Mutations in an antibody Fv modelled against a ribbon-helix-helix protein

The target is a ribbon-helix-helix domain-containing protein from Alphaproteobacteria, represented by this sequence: MATARNKARNKRSLTIARHRTSVSLEQPFWDALTEIARDQGKSIAELVGEIDQERTERGDGTSLSAALRLYVLARMKDARKQQTS

The starting Fv, with heavy (H:) and light (L:) chains each numbered sequentially and target residues left unprefixed, is: VH: DVQLQESGPSLVKPSQTLSLTCSVTGDSISSGYWSWIRKFPGNRLEYMGYVSKSGRAYYNPSLKSRISITRDTSKNQYYLDLNSVTTEDTATYYCANEAGEYWGQGTLVTVSA VL: DIVLTQSPATLSVTPGNSVSLSCRASQSVNSDLHWYQQKSHESPRLLIKFASTLESGIPSRFSGSGSGTDFTLSINSVETEDFGMYFCQQINEQPRTFGGGTKLEIK

Folding the sequences together gives this model.
């Protein structure tokens, strides 16, 4: 746990609420977040900041990285409304 | 067709609160992010802040907590309150969605004794 | 806050000629930069989003380029309807900020 190094494999520093925050995600999640942000007319830093804020308001102890992955998952499930009626 | 329209007083006295309403038609404000921007004499634009889908707001620190942005989803309106105004707050005020696709017509507010 | 410096402040052009407007950021904003047009007594109109993506309904004579700190709005064959103010806006970090504008006017 203490030595589970983030190998900088998709680490990004973002300014959120005037603070520099370092976030590590697998590249497919960064790609999805970028697409989602652009569809909403936002920068990725703005989208991440909003998700972080909602996470903090929930108070459920979820890490920012986990919240971002769950957000992407939820968006992908909605977009994948299956099957033709 | 999303349309935004500002409403409120055009003249406010110093030290009072400037209060504006943005009425939105053609989209639900609960599904988007909605902002206020102002344009000072001399063509300087200032981003003031937004209200989010959840009703939470962001405020430009330059306004030093004088600002409040709120909404009423049942009326499909969101609001600007700017406290303790001075003549330096004289500007044309715009409501817009955060993506910048839709803007109101703007309303000139003059702060004068 | 990120400062955006637009140049020139005023650009006089004869219709039919092409122009380029500059926007420089005080730090990298990646491609998180929008361009707006504002004519007298009108609200701003989004032209280019994310540095180079043309907004739906905007004539193809408008184009945007650049990334990082240096950005350009190009207008090929300026038409009389294009005269007015042009503003850049960065959305890379809050607070969002605007440049000081370039006035495009008839020669």
């Amino acid at each position: 746990m203490a030595t589970a190094r983030n190998k900088a494999r998709n680490k990004r520093s973002l300014t959120i609420a005037r603070h520099r925050t370092s976030v590590s995600l697998e590249q497919p999640f960064w790609d999805a977040l970028t697409e989602i942000a652009r569809d909403q007319g936002k920068s990725i830093a703005e989208l991440v900041g909003e998700i972080d804020q909602e996470r903090t308001e929930r108070g459920d102890g979820t890490s920012l990285s986990a919240a971002l992955r769950l957000y992407v998952l939820a968006r992908m499930k909605d977009a994948r409304k299956q099957q033709t009626s | 067709d999303v349309q935004l329209q500002e409403s409120g007083p055009s003249l406010v006295k110093p030290s009072q609160t400037l209060s504006l309403t943005c009425s939105v038609t053609g989209d639900s404000i609960s599904s988007g992010y909605w902002s206020w921007i102002r344009k000072f004499p001399g063509n300087r634009l200032e981003y003031m802040g937004y209200v989010s889908k959840s009703g939470r707001a962001y405020y430009n620190p330059s306004l030093k907590s004088r600002i409040s942005i709120t909404r009423d989803t049942s009326k499909n309106q969101y609001y600007l309150d700017l406290n303790s105004v001075t003549t330096e707050d004289t500007a044309t005020y715009y409501c817009a969605n955060e993506a910048g696709e839709y803007w109101g017509q703007g309303t000139l507010v003059t702060v004068s004794a | 806050d990120i400062v955006l410096t637009q140049s020139p402040a005023t650009l006089s052009v004869t219709p039919g000629n092409s122009v380029s407007l500059s926007c420089r950021a005080s730090q990298s904003v990646n491609s998180d930069l929008h361009w707006y047009q504002q004519k007298s007594h009108e609200s701003p109109r989004l032209l280019i989003k994310f540095a180079s993506t043309l907004e739906s309904g905007i004539p193809s004579r408008f184009s945007g380029s650049g990334s990082g700190t240096d950005f350009t709005l190009s207008i090929n064959s300026v038409e009389t309807e294009d005269f007015g103010m042009y503003f850049c806006q960065q959305i890379n970090e809050q607070p969002r900020t605007f440049g000081g504008g370039t006035k495009l006017e008839i020669k």

All structures are computed models, and every effect on binding is a prediction drawn from them rather than a measurement.

Step 1. Under H:A99K, predicted binding to the target is better. In CDR-H3, H:Ala99 only grazes Gln40 and Gly41, where a target helix gives way to a loop. The longer lysine packs against Gln40 and hydrogen bonds to the backbone of Asp39, although L:Ile91 loses its packing against Ser43. The gain plausibly comes from reach and charge, since the exposed carbonyls at the end of a helix welcome a positive donor. This variant becomes the current lead.

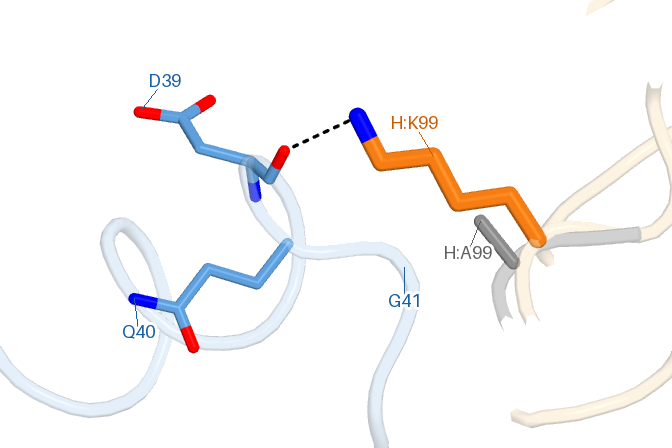
H:A99K beside Asp39, Gln40 and Gly41, with the old side chain in gray, the new one in orange and target residues in blue. Throughout, dashed lines are the polar contacts of just the one model drawn; the discussion ignores those that don't recur across predictions.

Step 2. With the CDR-H2 mutation H:Y50Q, predicted binding holds roughly steady. H:Tyr50 hydrogen bonds to Glu50 on a target helix, whereas glutamine only brushes Lys42 and Glu50. H:Tyr33 also loses a hydrogen bond to Lys42. These bonds appear to contribute little overall, perhaps because water can satisfy the same groups. The current lead is retained.

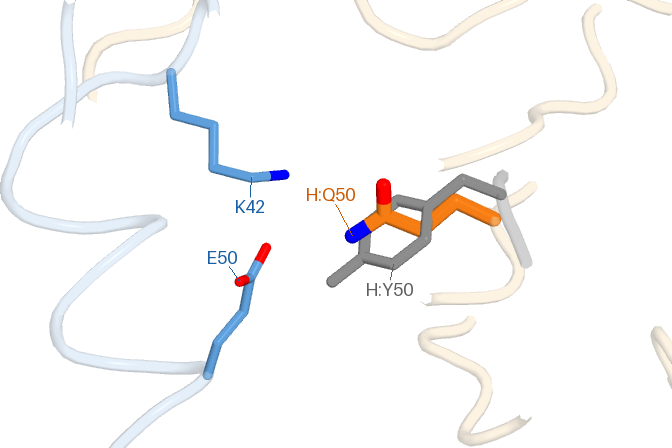
H:Y50Q with Lys42 and Glu50 of the target.

Step 3. Relative to the current lead, H:R56S weakens the modelled association. H:Arg56, in CDR-H2, lies against Gln53 and Glu57 and forms a salt bridge with the latter. The serine variant cannot be placed reliably on the target, so its contacts are unknown, but serine has neither the length nor the charge for that bridge. The mutation is discarded.

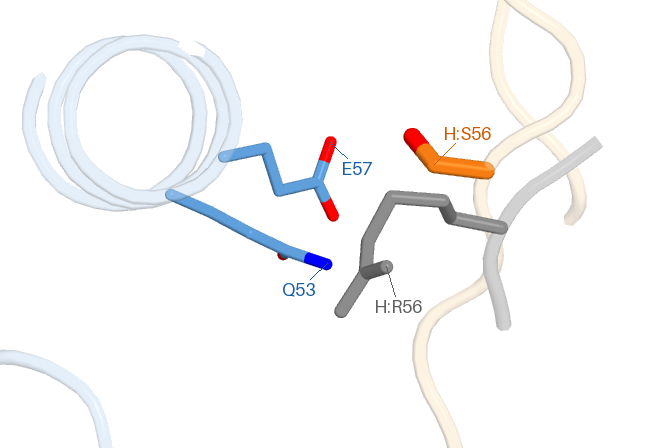
H:R56S with Gln53 and Glu57 of the target.

Step 4. For H:R56A, the predicted outcome is a loss of affinity. Alanine keeps no stable contact with the target, giving up arginine's packing and its salt bridge to Glu57. Since a small polar residue and a small nonpolar one both fare worse, this acidic stretch of helix probably calls for a long, positive partner. H:Arg56 stays.

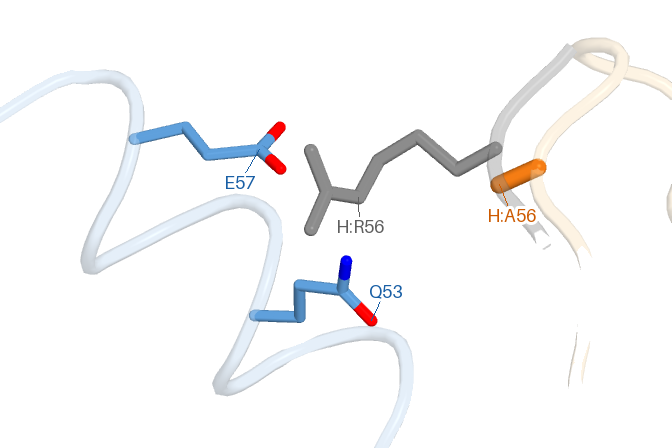
H:R56A with Gln53 and Glu57 of the target.

Step 5. Under L:F50T, computed binding is much worse. The ring of L:Phe50, in CDR-L2, rests on Arg38 at the end of the helix and on Gly41 and Lys42 in the following loop. No dependable pose emerges with threonine. A short, branched side chain presumably cannot replace the broad face that phenylalanine offers to the loop backbone and to the aliphatic parts of arginine and lysine. The current lead stands.

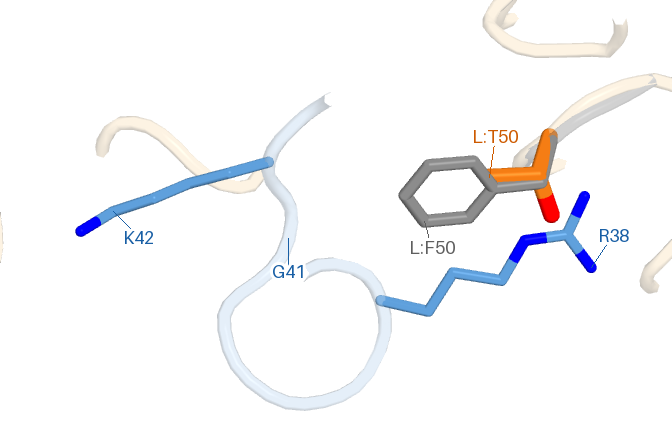
L:F50T, with the variant laid onto the earlier design's pose, beside Arg38, Gly41 and Lys42.

Step 6. With L:Q94R, predicted binding improves. L:Gln94, in CDR-L3, hydrogen bonds to Glu46, while arginine forms a salt bridge with Glu50, one helical turn further along. Adding positive charge opposite this acidic face seems to outweigh the accompanying loss of packing between H:Arg56 and Glu57. The mutation joins H:A99K in the current lead.

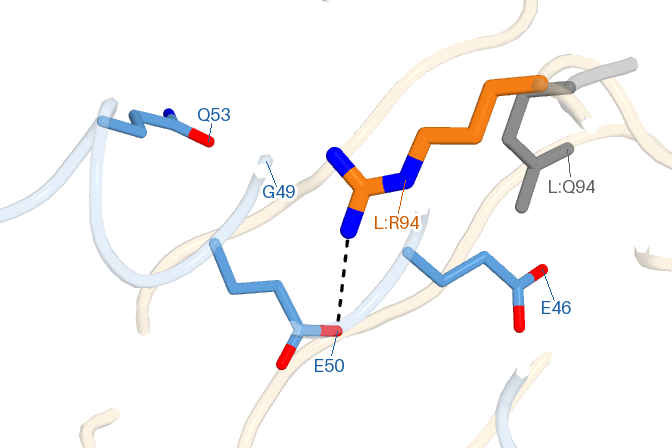
L:Q94R with Glu46, Gly49, Glu50 and Gln53 of the target.

Step 7. Relative to the current lead, L:F50Q greatly weakens the predicted association. Where phenylalanine covers Arg38, Gly41 and Lys42, glutamine makes only glancing contact with Arg38 and Lys42. A hydrogen bond from L:Glu93 to Thr15, on a target strand, also disappears. Glutamine is longer than threonine yet likewise costly, which suggests that a broad ring matters more than reach. The mutation is not kept.

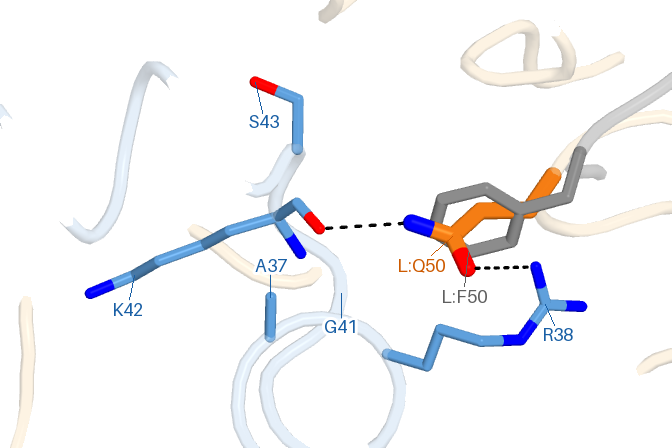
L:F50Q with Ala37, Arg38, Gly41, Lys42 and Ser43 of the target.

Step 8. For H:Y50M and L:F50Y together, the predicted outcome is a gain of affinity. H:Met50 gives up tyrosine's hydrogen bond and packing with Glu50 and sits at the margin of Lys42 and Glu50. L:Tyr50 packs less widely than phenylalanine, but keeps Arg38 and adds a hydrogen bond to the Lys42 backbone. Meanwhile H:Tyr33 abandons Glu50 and its hydrogen bond to Lys42, instead packing against and hydrogen bonding to Gln40, and L:Arg94 gains a salt bridge to Glu46. The benefit may lie in this wider rearrangement, and neither mutation can be credited alone. Both enter the current lead.

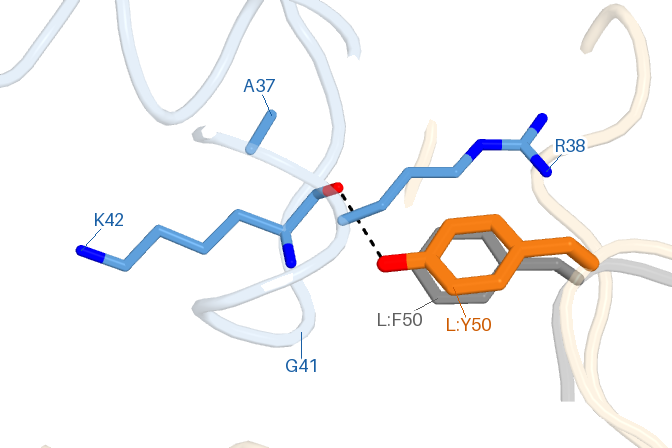
L:F50Y with Ala37, Arg38, Gly41 and Lys42 of the target.

Step 9. Under H:M50R, modelled binding is worse. Arginine replaces methionine's marginal contacts with a salt bridge to Glu50, but H:Tyr33 loses its hold on Gln40, and the framework residue L:Asp1 loses its salt bridge to Arg18 in a target loop. Because L:Arg94 already engages Glu50, another arginine may add little while disturbing other contacts. H:Met50 is retained.

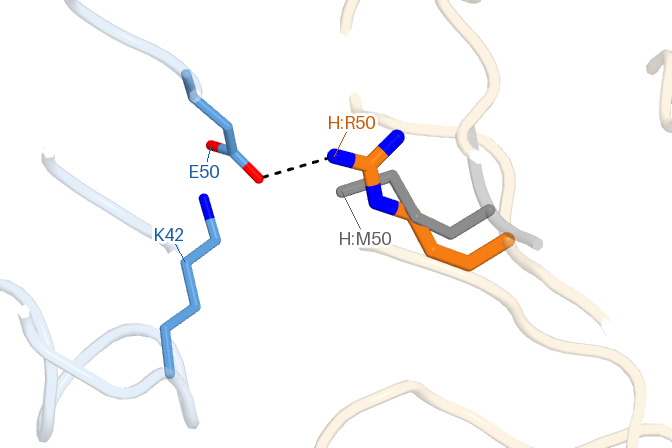
H:M50R with Lys42 and Glu50 of the target.

Step 10. With L:S31D, predicted binding is essentially unchanged. L:Ser31, in CDR-L1, has no persistent target contact, and aspartate forms a salt bridge with Arg38. The new contact does not explain the neutral result, though the cost of stripping water from both charges could cancel its benefit. The mutation is not carried forward.

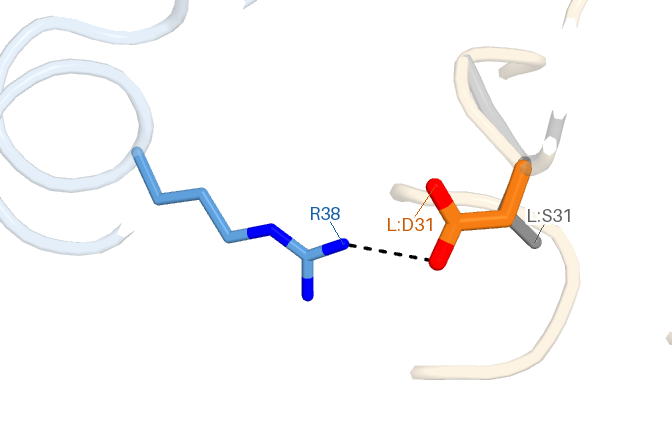
L:S31D with Arg38 of the target.

Step 11. Relative to the current lead, the combination of H:E98S and L:Y50H sharply weakens the computed association. Beforehand, H:Glu98 in CDR-H3 only skims Gly41, while L:Tyr50 packs on Arg38 and bonds to the Lys42 backbone. The double variant yields no trustworthy pose. The sensitivity of light-chain position 50 makes the smaller, more polar histidine ring a reasonable suspect, but the two effects cannot be separated. Both mutations are dropped.

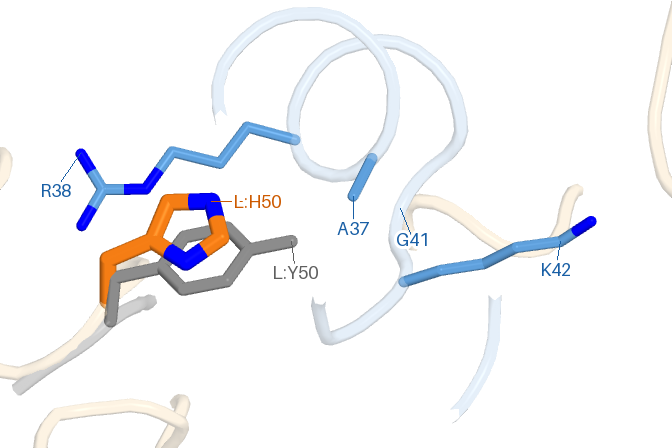
L:Y50H with Ala37, Arg38, Gly41 and Lys42 of the target.

Step 12. For H:Y33I, the predicted outcome is a loss of affinity. H:Tyr33, in CDR-H1, packs against Gln40 and Lys42 and hydrogen bonds to Gln40. Isoleucine scarcely reaches either residue. Being shorter and without a hydroxyl, it probably leaves this polar patch poorly covered. The current lead keeps its tyrosine.

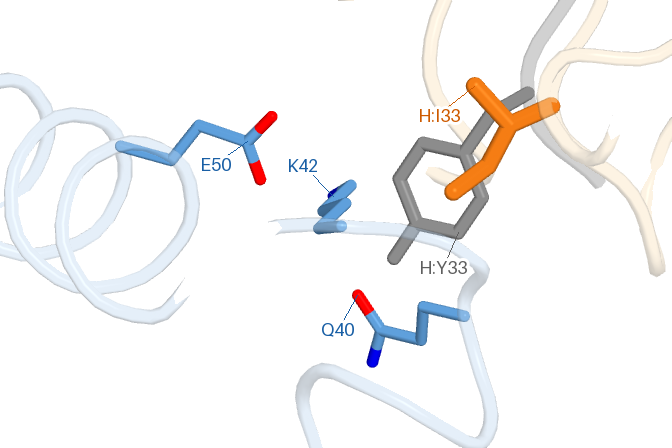
H:Y33I with Gln40, Lys42 and Glu50 of the target.

Step 13. Under L:V29I, predicted binding is worse. Neither valine nor isoleucine at this CDR-L1 position makes lasting contact with the target, so the contacts offer no explanation. The extra carbon might alter how the loop packs internally, but that is conjecture. L:Val29 remains.

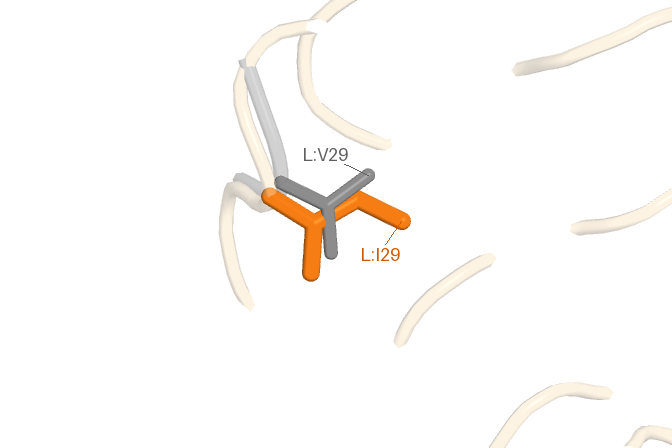
L:V29I, with no target residue close enough to be drawn.

Step 14. With L:R94Y, modelled binding worsens greatly. L:Arg94 packs against and forms salt bridges with both Glu46 and Glu50, whereas tyrosine merely packs on Glu46. Together with the earlier gain over glutamine, this points to positive charge, rather than bulk or hydrogen bonding alone, as what the site rewards. Arginine is kept.

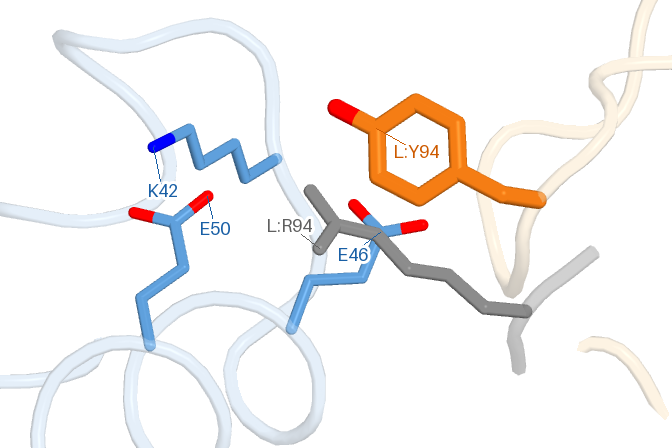
L:R94Y with Lys42, Glu46 and Glu50 of the target.

Step 15. Relative to the current lead, H:Y33I combined with H:E98Y leaves the predicted association about the same. H:Ile33 again has little contact with Gln40 and Lys42. H:Tyr98, replacing a glutamate that only skims Gly41, packs against Lys42 and Glu46 and hydrogen bonds to Glu46. Elsewhere, H:Arg56 stops packing on Glu54, and both H:Pro61 and L:Asp1 lose contact with Arg18. Since H:Y33I alone is unfavorable in the same background, H:E98Y appears to compensate, perhaps by restoring a ring beside Lys42 and removing a negative charge near Glu46. It is not tested on its own, and neither mutation is adopted.

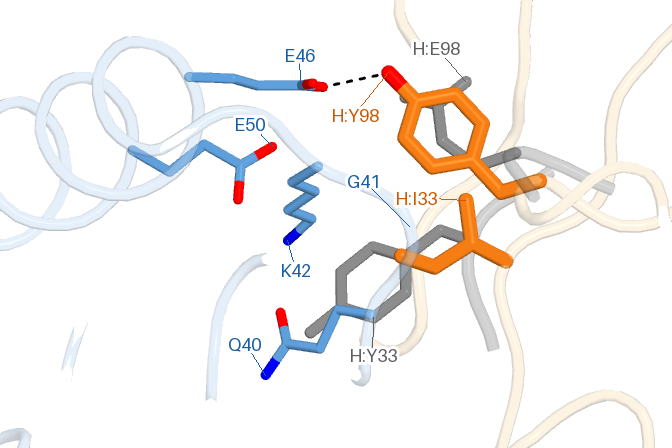
H:E98Y and H:Y33I with Gln40, Gly41, Lys42, Glu46 and Glu50 of the target.

The best design overall is the one from step 8, carrying H:Y50M, H:A99K, L:F50Y and L:Q94R. It is predicted to bind far better than the starting Fv, although confidence in its modelled interface is only moderate.

Its sequence is: VH: DVQLQESGPSLVKPSQTLSLTCSVTGDSISSGYWSWIRKFPGNRLEYMGMVSKSGRAYYNPSLKSRISITRDTSKNQYYLDLNSVTTEDTATYYCANEKGEYWGQGTLVTVSA VL: DIVLTQSPATLSVTPGNSVSLSCRASQSVNSDLHWYQQKSHESPRLLIKYASTLESGIPSRFSGSGSGTDFTLSINSVETEDFGMYFCQQINERPRTFGGGTKLEIK

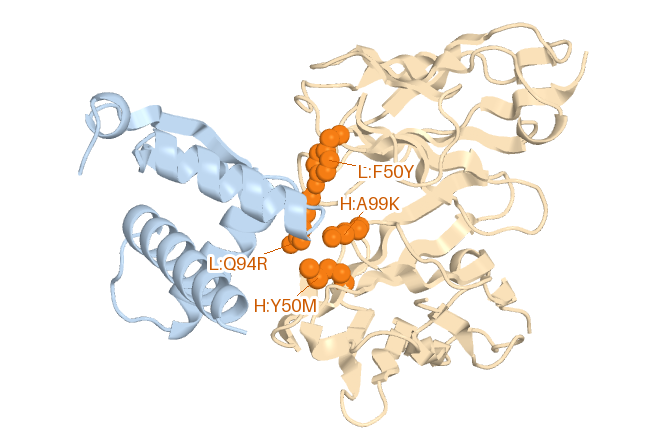
The final complex, with the target in pale blue, the binder in pale orange and the side chains that differ from the start as orange spheres.

The predictions favor a binder that covers the target's helix end and loop, from Arg38 to Ser43, while presenting positive charge to the acidic helix that follows. The first region is best served by phenylalanine or tyrosine at light-chain position 50, H:Tyr33 against Gln40 and Lys42, and H:Lys99 reaching the Asp39 backbone. The second favors L:Arg94 opposite Glu46 and Glu50, and H:Arg56 opposite Glu57. In the final model, L:Arg96 also links the Gly41 backbone to Glu46, and the backbones of L:Ile91 and L:Asn92 hydrogen bond to Ser43, though these positions are never varied.

The predictions disfavor threonine or glutamine at light-chain position 50, an uncharged residue in place of L:Arg94, small residues in place of H:Arg56, and removal of the H:Tyr33 ring without compensation. Even a conservative change without target contact, such as L:V29I, can carry a cost. Nor is every available salt bridge worth making: aspartate at light-chain position 31 brings no predicted gain, and arginine at the otherwise fairly tolerant heavy-chain position 50 brings a predicted loss. Added charge appears to help most where the rest of the interface stays largely in place.